# A nanobody interface on a bacterial ArsR family regulator

A cysteine on a short strand is the most distinctive residue of this site on the target, a bacterial ArsR family transcriptional regulator. Charged side chains flank it, and nearby helices and loops complete the surface facing the binder, a 118-residue nanobody.

Target sequence: MMDRSQVEKISKALADETRLMIFEAISGKAEMNCGEIVELRGITPATVSHHLKILQEAGLIECHRSGQFVYSSALRNTIKEYTRALSRMARGGKSSSSRRVSMRGH

Starting nanobody: QVQLVESGGGLVRPGGSLRLSCAASGSISSISSMGWYRQAPGKQRELVARIFAAGVKKYADSVKGRFTISRDNAKNAVYLQMNSLKPEDTAVYYCNAKVSDLDFDEYWGQGTQVTVSS

The predicted pose of the binder on its target:
Amino acid sequence: MMDRSQVEKISKALADETRLMIFEAISGKAEMNCGEIVELRGITPATVSHHLKILQEAGLIECHRSGQFVYSSALRNTIKEYTRALSRMARGGKSSSSRRVSMRGH
Amino acid sequence: QVQLVESGGGLVRPGGSLRLSCAASGSISSISSMGWYRQAPGKQRELVARIFAAGVKKYADSVKGRFTISRDNAKNAVYLQMNSLKPEDTAVYYCNAKVSDLDFDEYWGQGTQVTVSS
Repeated sequence: MMDRSQVEKISKALADETRLMIFEAISGKAEMNCGEIVELRGITPATVSHHLKILQEAGLIECHRSGQFVYSSALRNTIKEYTRALSRMARGGKSSSSRRVSMRGH
Repeated sequence: QVQLVESGGGLVRPGGSLRLSCAASGSISSISSMGWYRQAPGKQRELVARIFAAGVKKYADSVKGRFTISRDNAKNAVYLQMNSLKPEDTAVYYCNAKVSDLDFDEYWGQGTQVTVSS
């Protein structure tokens, strides 16, 4: 189960408009090579590497070399667990064991 | 450069347990994830488990519920706790580190033999 520290780290990894766009682009394919990402936004290879590092460290993507090319693919279970954790936190996360909400008119 | 030193392999009966260790040294700030792969004779190397810097974990379906990957940040070490071992788990286990440089290099340990035999 994803804890608050992991949720924080993933949230920080997604907190950049360019990085969100890169994650979305990678998620739309089985794999995407680094050159395709550079062409997509006209950003430098070094800038792409920076964003991929942050996404990979968060466990949102993984990168691997195949021949002369580097490929990225989305780790879909990570985003599923993240959204599940956020939903749990938004519902109060503890309603089943010790807390209830009472609505009474006055 | 990243150097990986593995330990903990051995011979164990079915149902037994082993714990593999992998210590990383060198340019460790560039490591984005570490993991374990295995290769049985005549088979392709396959992912067993991977842990990312953020603590997210990934497992092969065949080991879910039996194996646990963990990290000790103070020692820059990654562990694989292998419980309920089966003969099918017999393989050479390799530690792997992925880095996030321009080439996205990977580094491999030398491997440690795990044999599960009745």

Residues are numbered sequentially along each chain, not by an antibody scheme. All structures and outcomes here are computed predictions, and no binding has been measured. Each candidate adds mutations to the working design, the best nanobody so far, and is compared with it.

## The central helix and neighbouring strand

The first candidate is S100K+D101H, in CDR3. Binder Ser100 rests against target Lys53 and hydrogen-bonds to target Gln56, while binder Asp101 has no stable partner. The variant's predicted affinity is far lower than the working design's. No reliable bound arrangement emerges. A lysine beside target Lys53 may be repelled, although either mutation could be responsible.

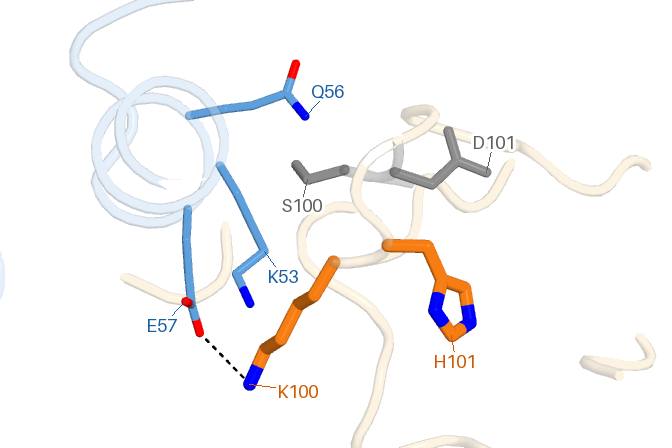
S100K+D101H, with old side chains in gray, new ones in orange, and target Lys53, Gln56 and Glu57 in blue. These views use one predicted model apiece and draw its polar contacts as dashes; some don't hold up in repeat predictions, and the text doesn't count them.

G55Y replaces a CDR2 glycine whose backbone hydrogen-bonds to target Gln6. For this variant, we would expect binding to be much weaker than the working design's. The nanobody can no longer be placed with confidence, which suggests that this turn needs the small size or backbone freedom of glycine.

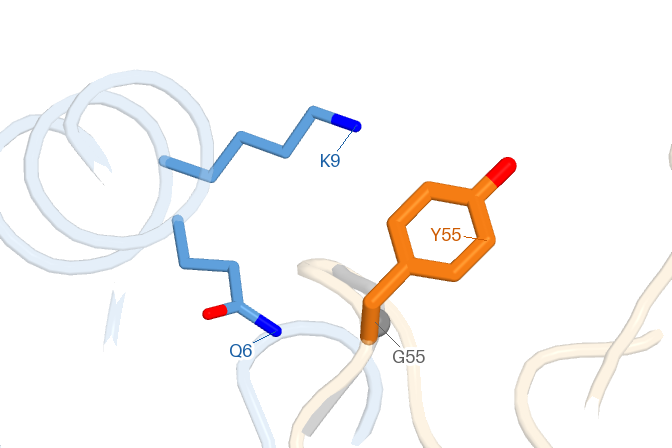
G55Y laid onto the earlier design's pose, beside target Gln6 and Lys9.

K58N+F104W alters two loops. In CDR2, Lys58 forms a salt bridge with target Glu62 and lies against target Leu75; in CDR3, Phe104 nestles among target Ser49, Leu52, Cys63 and Val70. Predicted binding holds, and the mutations are not kept. Binder Asn58 only grazes Leu75, while the tryptophan retains the old ring's partners and adds target Lys53. Either both changes are tolerated or the extra packing offsets the lost salt bridge.

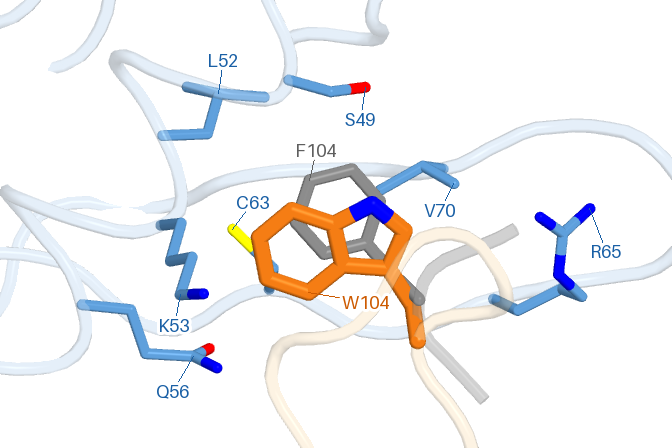
F104W among target Ser49, Leu52, Lys53, Cys63 and Val70.

In S32H+K98E, the original CDR1 serine hydrogen-bonds to target Gln56 and touches target Glu57, and the CDR3 lysine engages target Glu62 and the backbone of target Cys63. Modelled affinity appears far below the working design's. The complex is too uncertain to assign contacts. Placing a glutamate opposite Glu62 plausibly turns attraction into repulsion, and the histidine may crowd the helix.

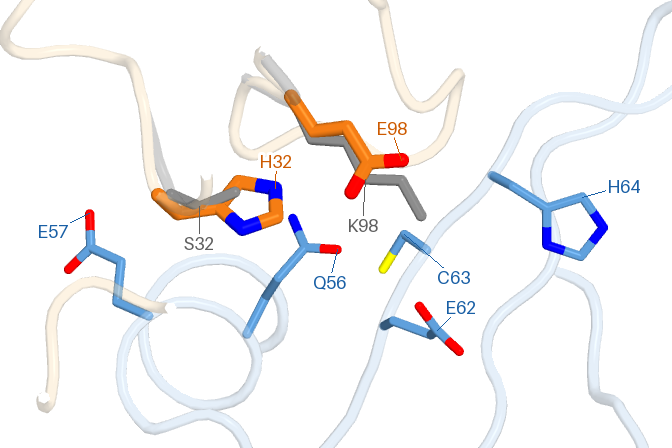
S32H+K98E laid onto the earlier design's pose, with target Gln56, Glu57, Glu62 and Cys63.

K98R+F104W changes the same lysine, paired with target Glu62, and the phenylalanine covering target Cys63 and Val70. We would expect much weaker binding than with the working design. No dependable pose is found. Since the tryptophan is tolerated alongside K58N, suspicion falls on the arginine, whose broad tip may not fit where lysine meets the strand.

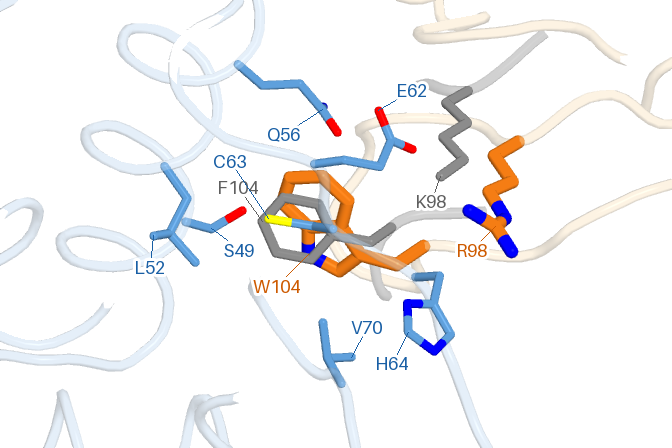
K98R+F104W near target Leu52, Glu62, Cys63 and Val70.

R50P+L102I concerns two marginal contacts: CDR2 Arg50 brushes target Glu62, and CDR3 Leu102 brushes target Ala46 and Ser49. Predicted binding worsens sharply, with no settled arrangement of the chains. Such light contacts hardly explain the loss, but proline, which lacks a backbone NH, may distort the binder strand leading into CDR2.

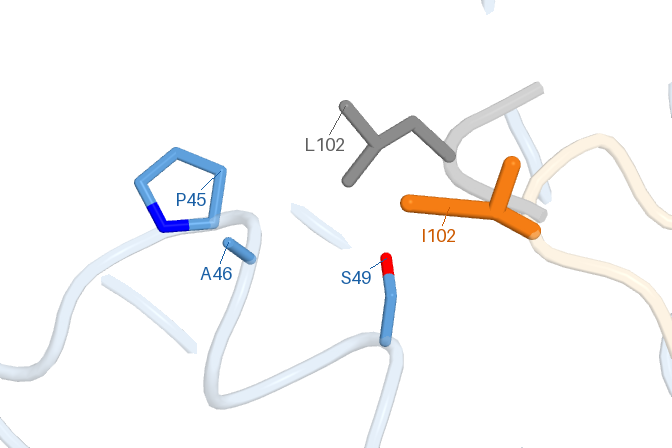
L102I beside target Pro45, Ala46 and Ser49.

F52Y+F104E changes two aromatic residues. CDR2 Phe52 lies on target Gln56, Gly59 and Leu75, and binder Phe104 occupies the patch around target Cys63. Computed affinity seems about the same, so the starting nanobody remains the working design. The tyrosine keeps Gly59 and Leu75, while the glutamate touches target Cys63 and Val70 and hydrogen-bonds to Gln56. Binder Ser32 loses its own bond to Gln56, and binder Leu102 settles against target Ser49. These gains and losses may cancel.

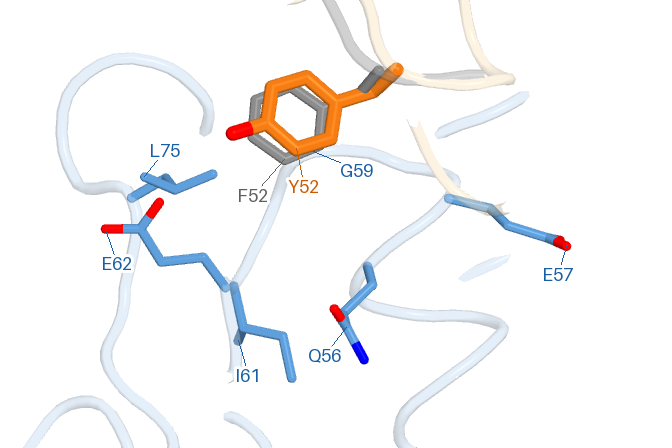
F52Y with target Gln56, Gly59 and Leu75.

## The CDR2 turn and the CDR3 tip

A53K replaces a CDR2 alanine that touches target Glu57 and shares a backbone hydrogen bond with it. For this variant, we would expect stronger binding, and it becomes the working design. The binder's new Lys53 lies along Glu57 and forms a salt bridge with it, though the backbone bond is not evident in this model. Pairing with the exposed acid is the likely source of the gain.

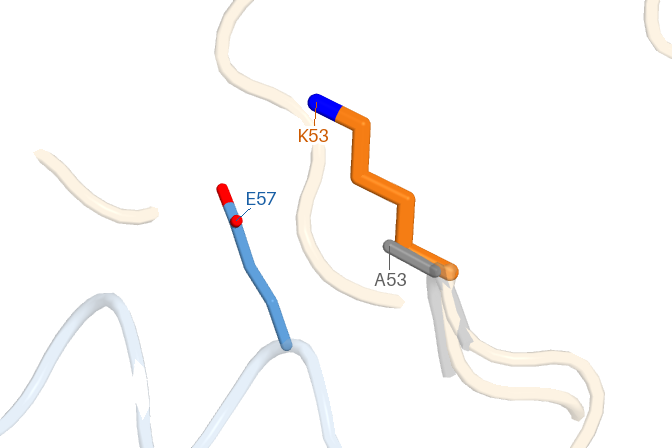
A53K opposite target Glu57.

G55K+V56I lies just along the loop, where the glycine backbone bonds to target Gln6 and the valine contacts target Thr78. Binding is predicted to worsen greatly, and the nanobody has no trustworthy placement. The resemblance to G55Y points to loss of the glycine, although a contribution from the isoleucine cannot be excluded.

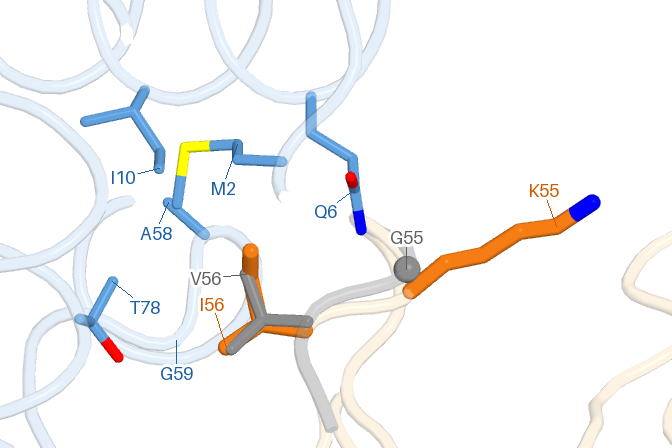
G55K+V56I near target Met2, Gln6, Ile10 and Thr78.

A54G+D103S shortens two side chains. CDR2 Ala54 fits against target Lys9 and Ala58 and bonds to the backbone of target Glu57; CDR3 Asp103 holds target Arg65 by a backbone hydrogen bond and a salt bridge. Predicted affinity is lower than the working design's. Both backbone bonds survive, but the alanine's packing and the salt bridge disappear, and either loss could account for the decline.

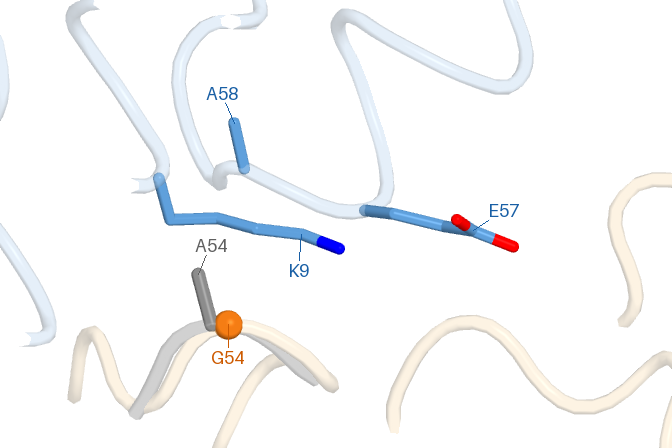
A54G with target Lys9, Glu57 and Ala58.

L102E+D103G removes the same aspartate from target Arg65 and replaces the leucine that skims target Ala46 and Ser49. We would expect binding to be stronger than the working design's, and both mutations are carried forward. Binder Gly103 keeps the backbone bond to Arg65, while binder Glu102 only lightly meets Ser49 and Arg65. The contacts do not explain the gain, though glycine may relax the turn while glutamate preserves its charge. The salt bridge seems dispensable here, which casts suspicion on A54G in the preceding candidate.

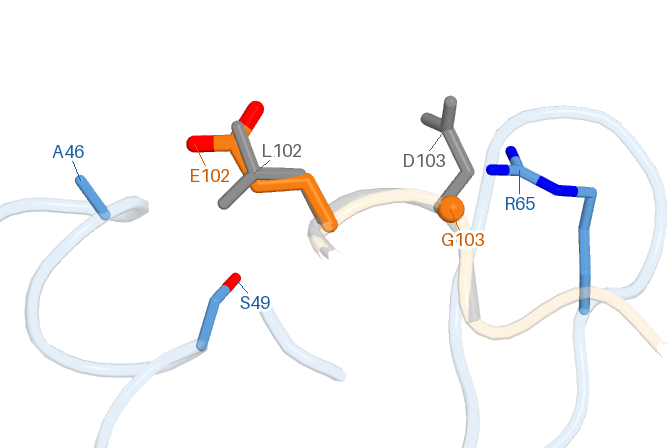
L102E+D103G near target Ala46, Ser49 and Arg65.

## CDR1 and its surroundings

S32D+D105Q changes the serine that contacts target Gln56 and Glu57, together with a CDR3 aspartate salt-bridged to target Arg65. Modelled binding holds steady, and neither mutation is adopted. Binder Asp32 pairs with target Lys53 but sits near the like charge of Glu57, and binder Gln105 finds no lasting partner. Binder Ser30 and Asp101 also reach target Lys53, binder Phe104 trades target Leu52 for target His64, and binder Gly103 releases Arg65. Gains on the helix apparently balance losses at Arg65.

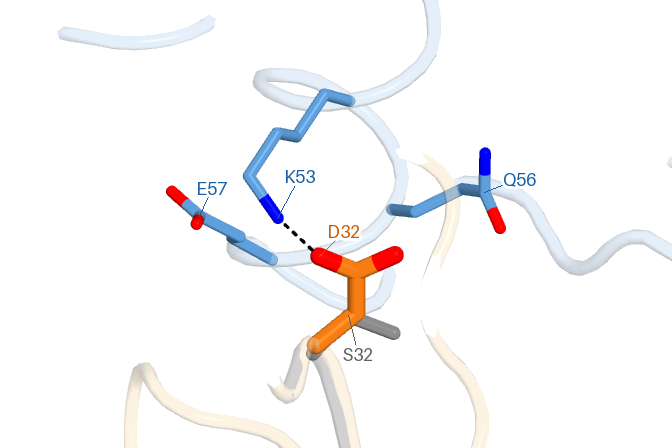
S32D beside target Lys53, Gln56 and Glu57.

S32Y+F52A puts a ring on the residue facing target Gln56 and Glu57 and removes the ring resting on target Gly59 and Leu75. The variant's computed affinity is far lower than the working design's. With no credible pose, the cause is uncertain: tyrosine may be too large beside the helix, and alanine may leave Leu75 uncovered.

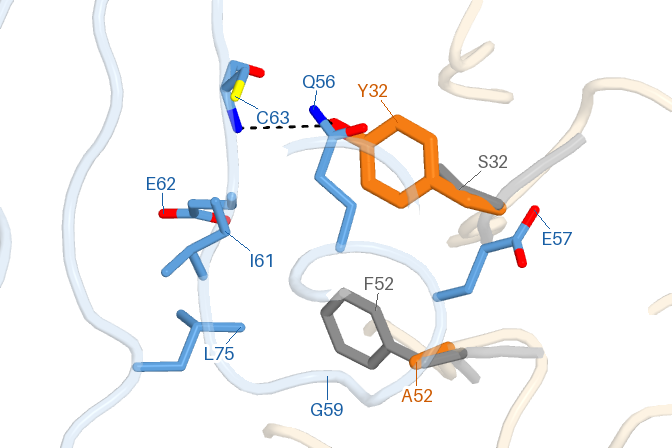
S32Y+F52A with target Gln56, Glu57, Gly59 and Leu75.

S32L+A54G replaces the serine bonded to target Gln56 and the alanine seated on target Lys9 and Ala58. Here we would expect much weaker binding than with the working design. The bound orientation is unresolved. The drop exceeds that of A54G+D103S, suggesting that a bulky nonpolar group against this polar helix face adds a cost of its own.

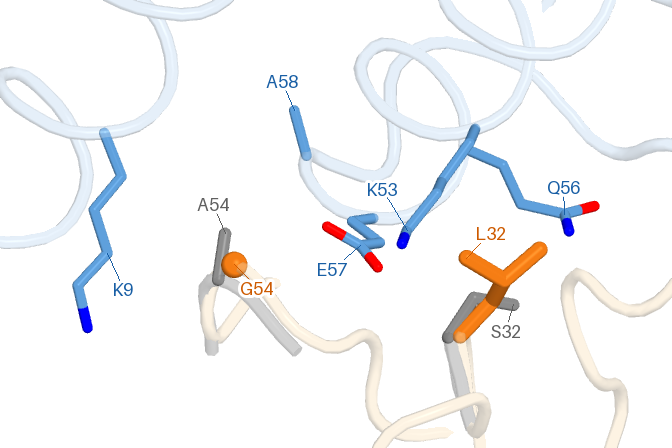
S32L+A54G laid onto the earlier design's pose, with target Lys9, Gln56, Glu57 and Ala58.

S33A+E106D changes a CDR1 serine and a CDR3 glutamate, neither in steady contact with the target. Predicted binding improves, and both mutations join the working design. Binder Ala33 remains out of contact, and binder Asp106 just reaches target His64. Elsewhere in the binder, Arg50 takes over from Lys98 in a salt bridge to target Glu62, and Phe52 gains contact with target Gln56 as Ser32 loses its hydrogen bond there. The benefit may come indirectly from loop positioning, and neither mutation can be credited alone.

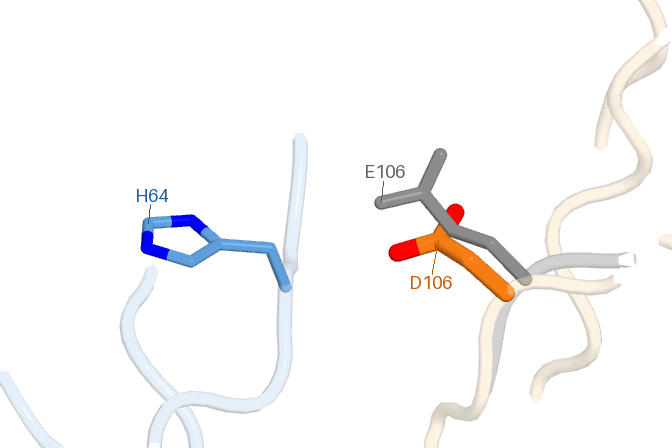
E106D beside target His64.

## The strand edge and the end of the helix

K98Y replaces the lysine that hydrogen-bonds to the backbone of target Cys63. Predicted affinity falls far below the working design's. The tyrosine makes only glancing contact with target Gln56 and Cys63, although binder Ser32 regains its bond to Gln56. Together with the glutamate and arginine variants, this suggests that the strand edge needs lysine's slender reach and compact charged tip.

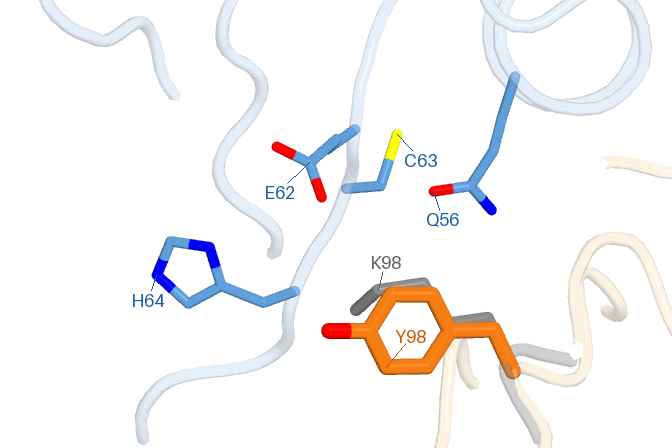
K98Y with target Gln56, Glu62, Cys63 and His64.

F52G+D106G removes the ring lying across target Gln56, Gly59 and Leu75 and the aspartate near target His64. We would expect this variant to bind much more weakly than the working design. No convincing complex forms in the model. Loss of the ring is the likelier cause, because the candidate with alanine here also suffers, whereas the one with tyrosine holds.

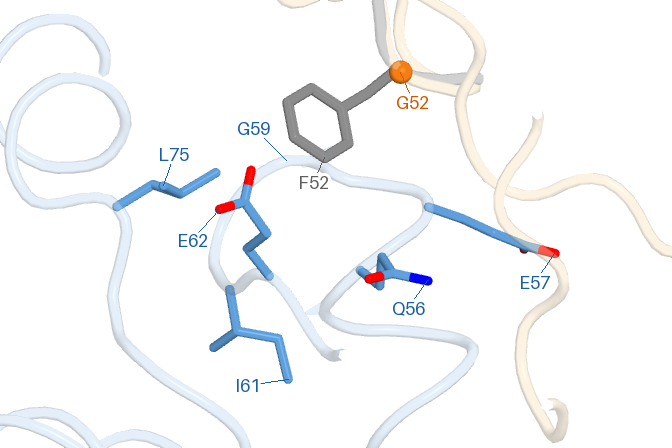
F52G laid onto the earlier design's pose, with target Gln56, Gly59 and Leu75.

A54V enlarges the alanine that sits against target Lys9 and Ala58 and bonds to the backbone of target Glu57. Computed binding worsens. Valine preserves those contacts and also presses on Glu57, while binder Ser32 exchanges packing against target Gln56 for a hydrogen bond. The contacts offer no clear explanation, but a branched side chain may strain this close approach.

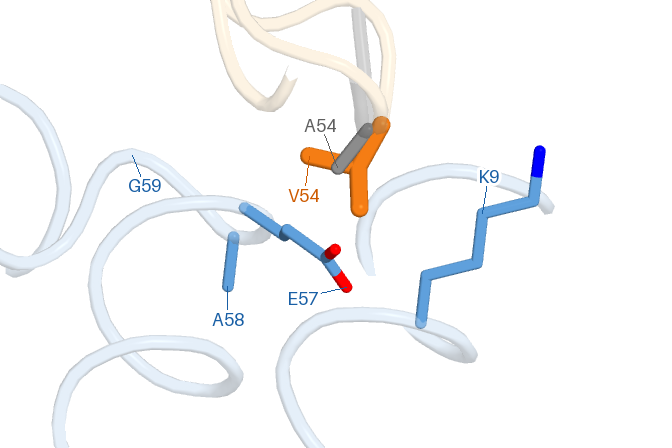
A54V among target Lys9, Glu57, Ala58 and Gly59.

A54N+K58A changes that alanine beside target Lys9 and Ala58, along with the lysine spanning target Glu62 and Leu75. Modelled affinity appears far lower than the working design's. Binder Asn54 adds hydrogen bonds to target Lys9 and Ala58, but binder position 58 loses contact entirely. Binder Ser32 and Val99 gain bonds to target Gln56, while binder Phe52 leaves it and binder Val56 leaves target Thr78. The new polar bonds probably cannot repay the loosened CDR2 packing and lost salt bridge.

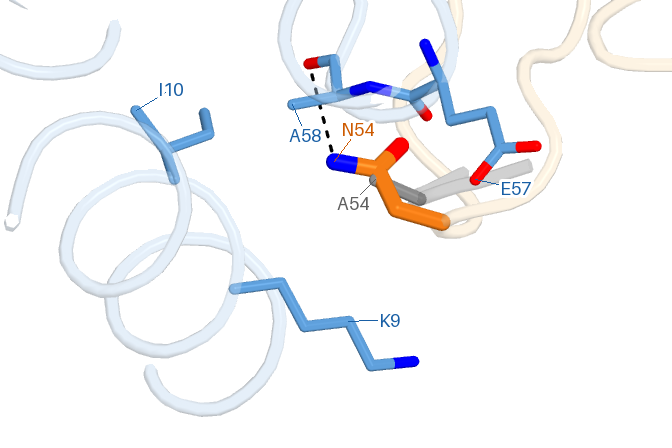
A54N with target Lys9, Ile10, Glu57 and Ala58.

## The interface as a whole

The best design overall carries S33A+A53K+L102E+D103G+E106D and is predicted to bind far better than the starting nanobody, with a confidently modelled interface.

Final nanobody: QVQLVESGGGLVRPGGSLRLSCAASGSISSISAMGWYRQAPGKQRELVARIFKAGVKKYADSVKGRFTISRDNAKNAVYLQMNSLKPEDTAVYYCNAKVSDEGFDDYWGQGTQVTVSS

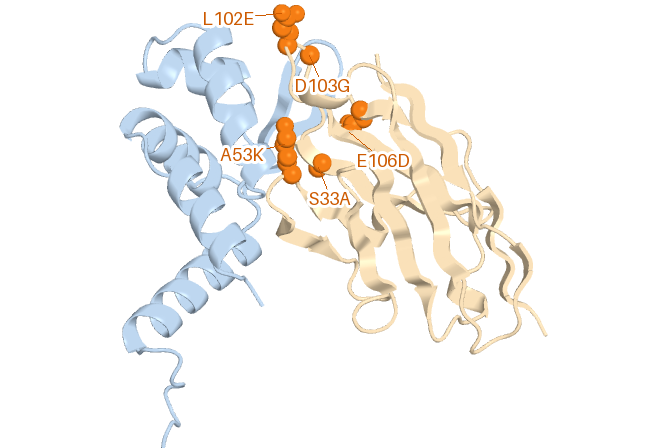
The final complex, with the target in pale blue, the binder in pale orange and side chains that differ from the start as orange spheres.

The predictions favor a CDR2 that fits closely around the end of the helix bearing target Glu57. On the binder, this means an aromatic ring at 52 over target Gly59 and Leu75, lysine at 53 paired with Glu57, alanine at 54 against target Lys9 and Ala58, and glycine at 55 near target Gln6. Along the strand, they favor binder Lys98 at the backbone of target Cys63, with binder Arg50 and Lys58 answering the charge of target Glu62.

The rest of CDR3 appears more adaptable in places. Binder Glu102 and Gly103 are favored as a pair, with the glycine backbone and binder Asp105 holding target Arg65. Binder Phe104 covers the cysteine patch, although tryptophan and glutamate are each tolerated there in combination. Binder Ala33 and Asp106 also help as a pair, despite little direct contact.

The predictions most directly disfavor tyrosine at binder position 55 or 98 and valine at 54. Paired mutations also argue against bulky residues at 32, proline at 50, loss of the ring at 52, lysine at 100 with histidine at 101, and every other replacement tried at 54, 55 and 98. Where the chains approach closely, a well-fitting side chain seems to matter more than added contacts.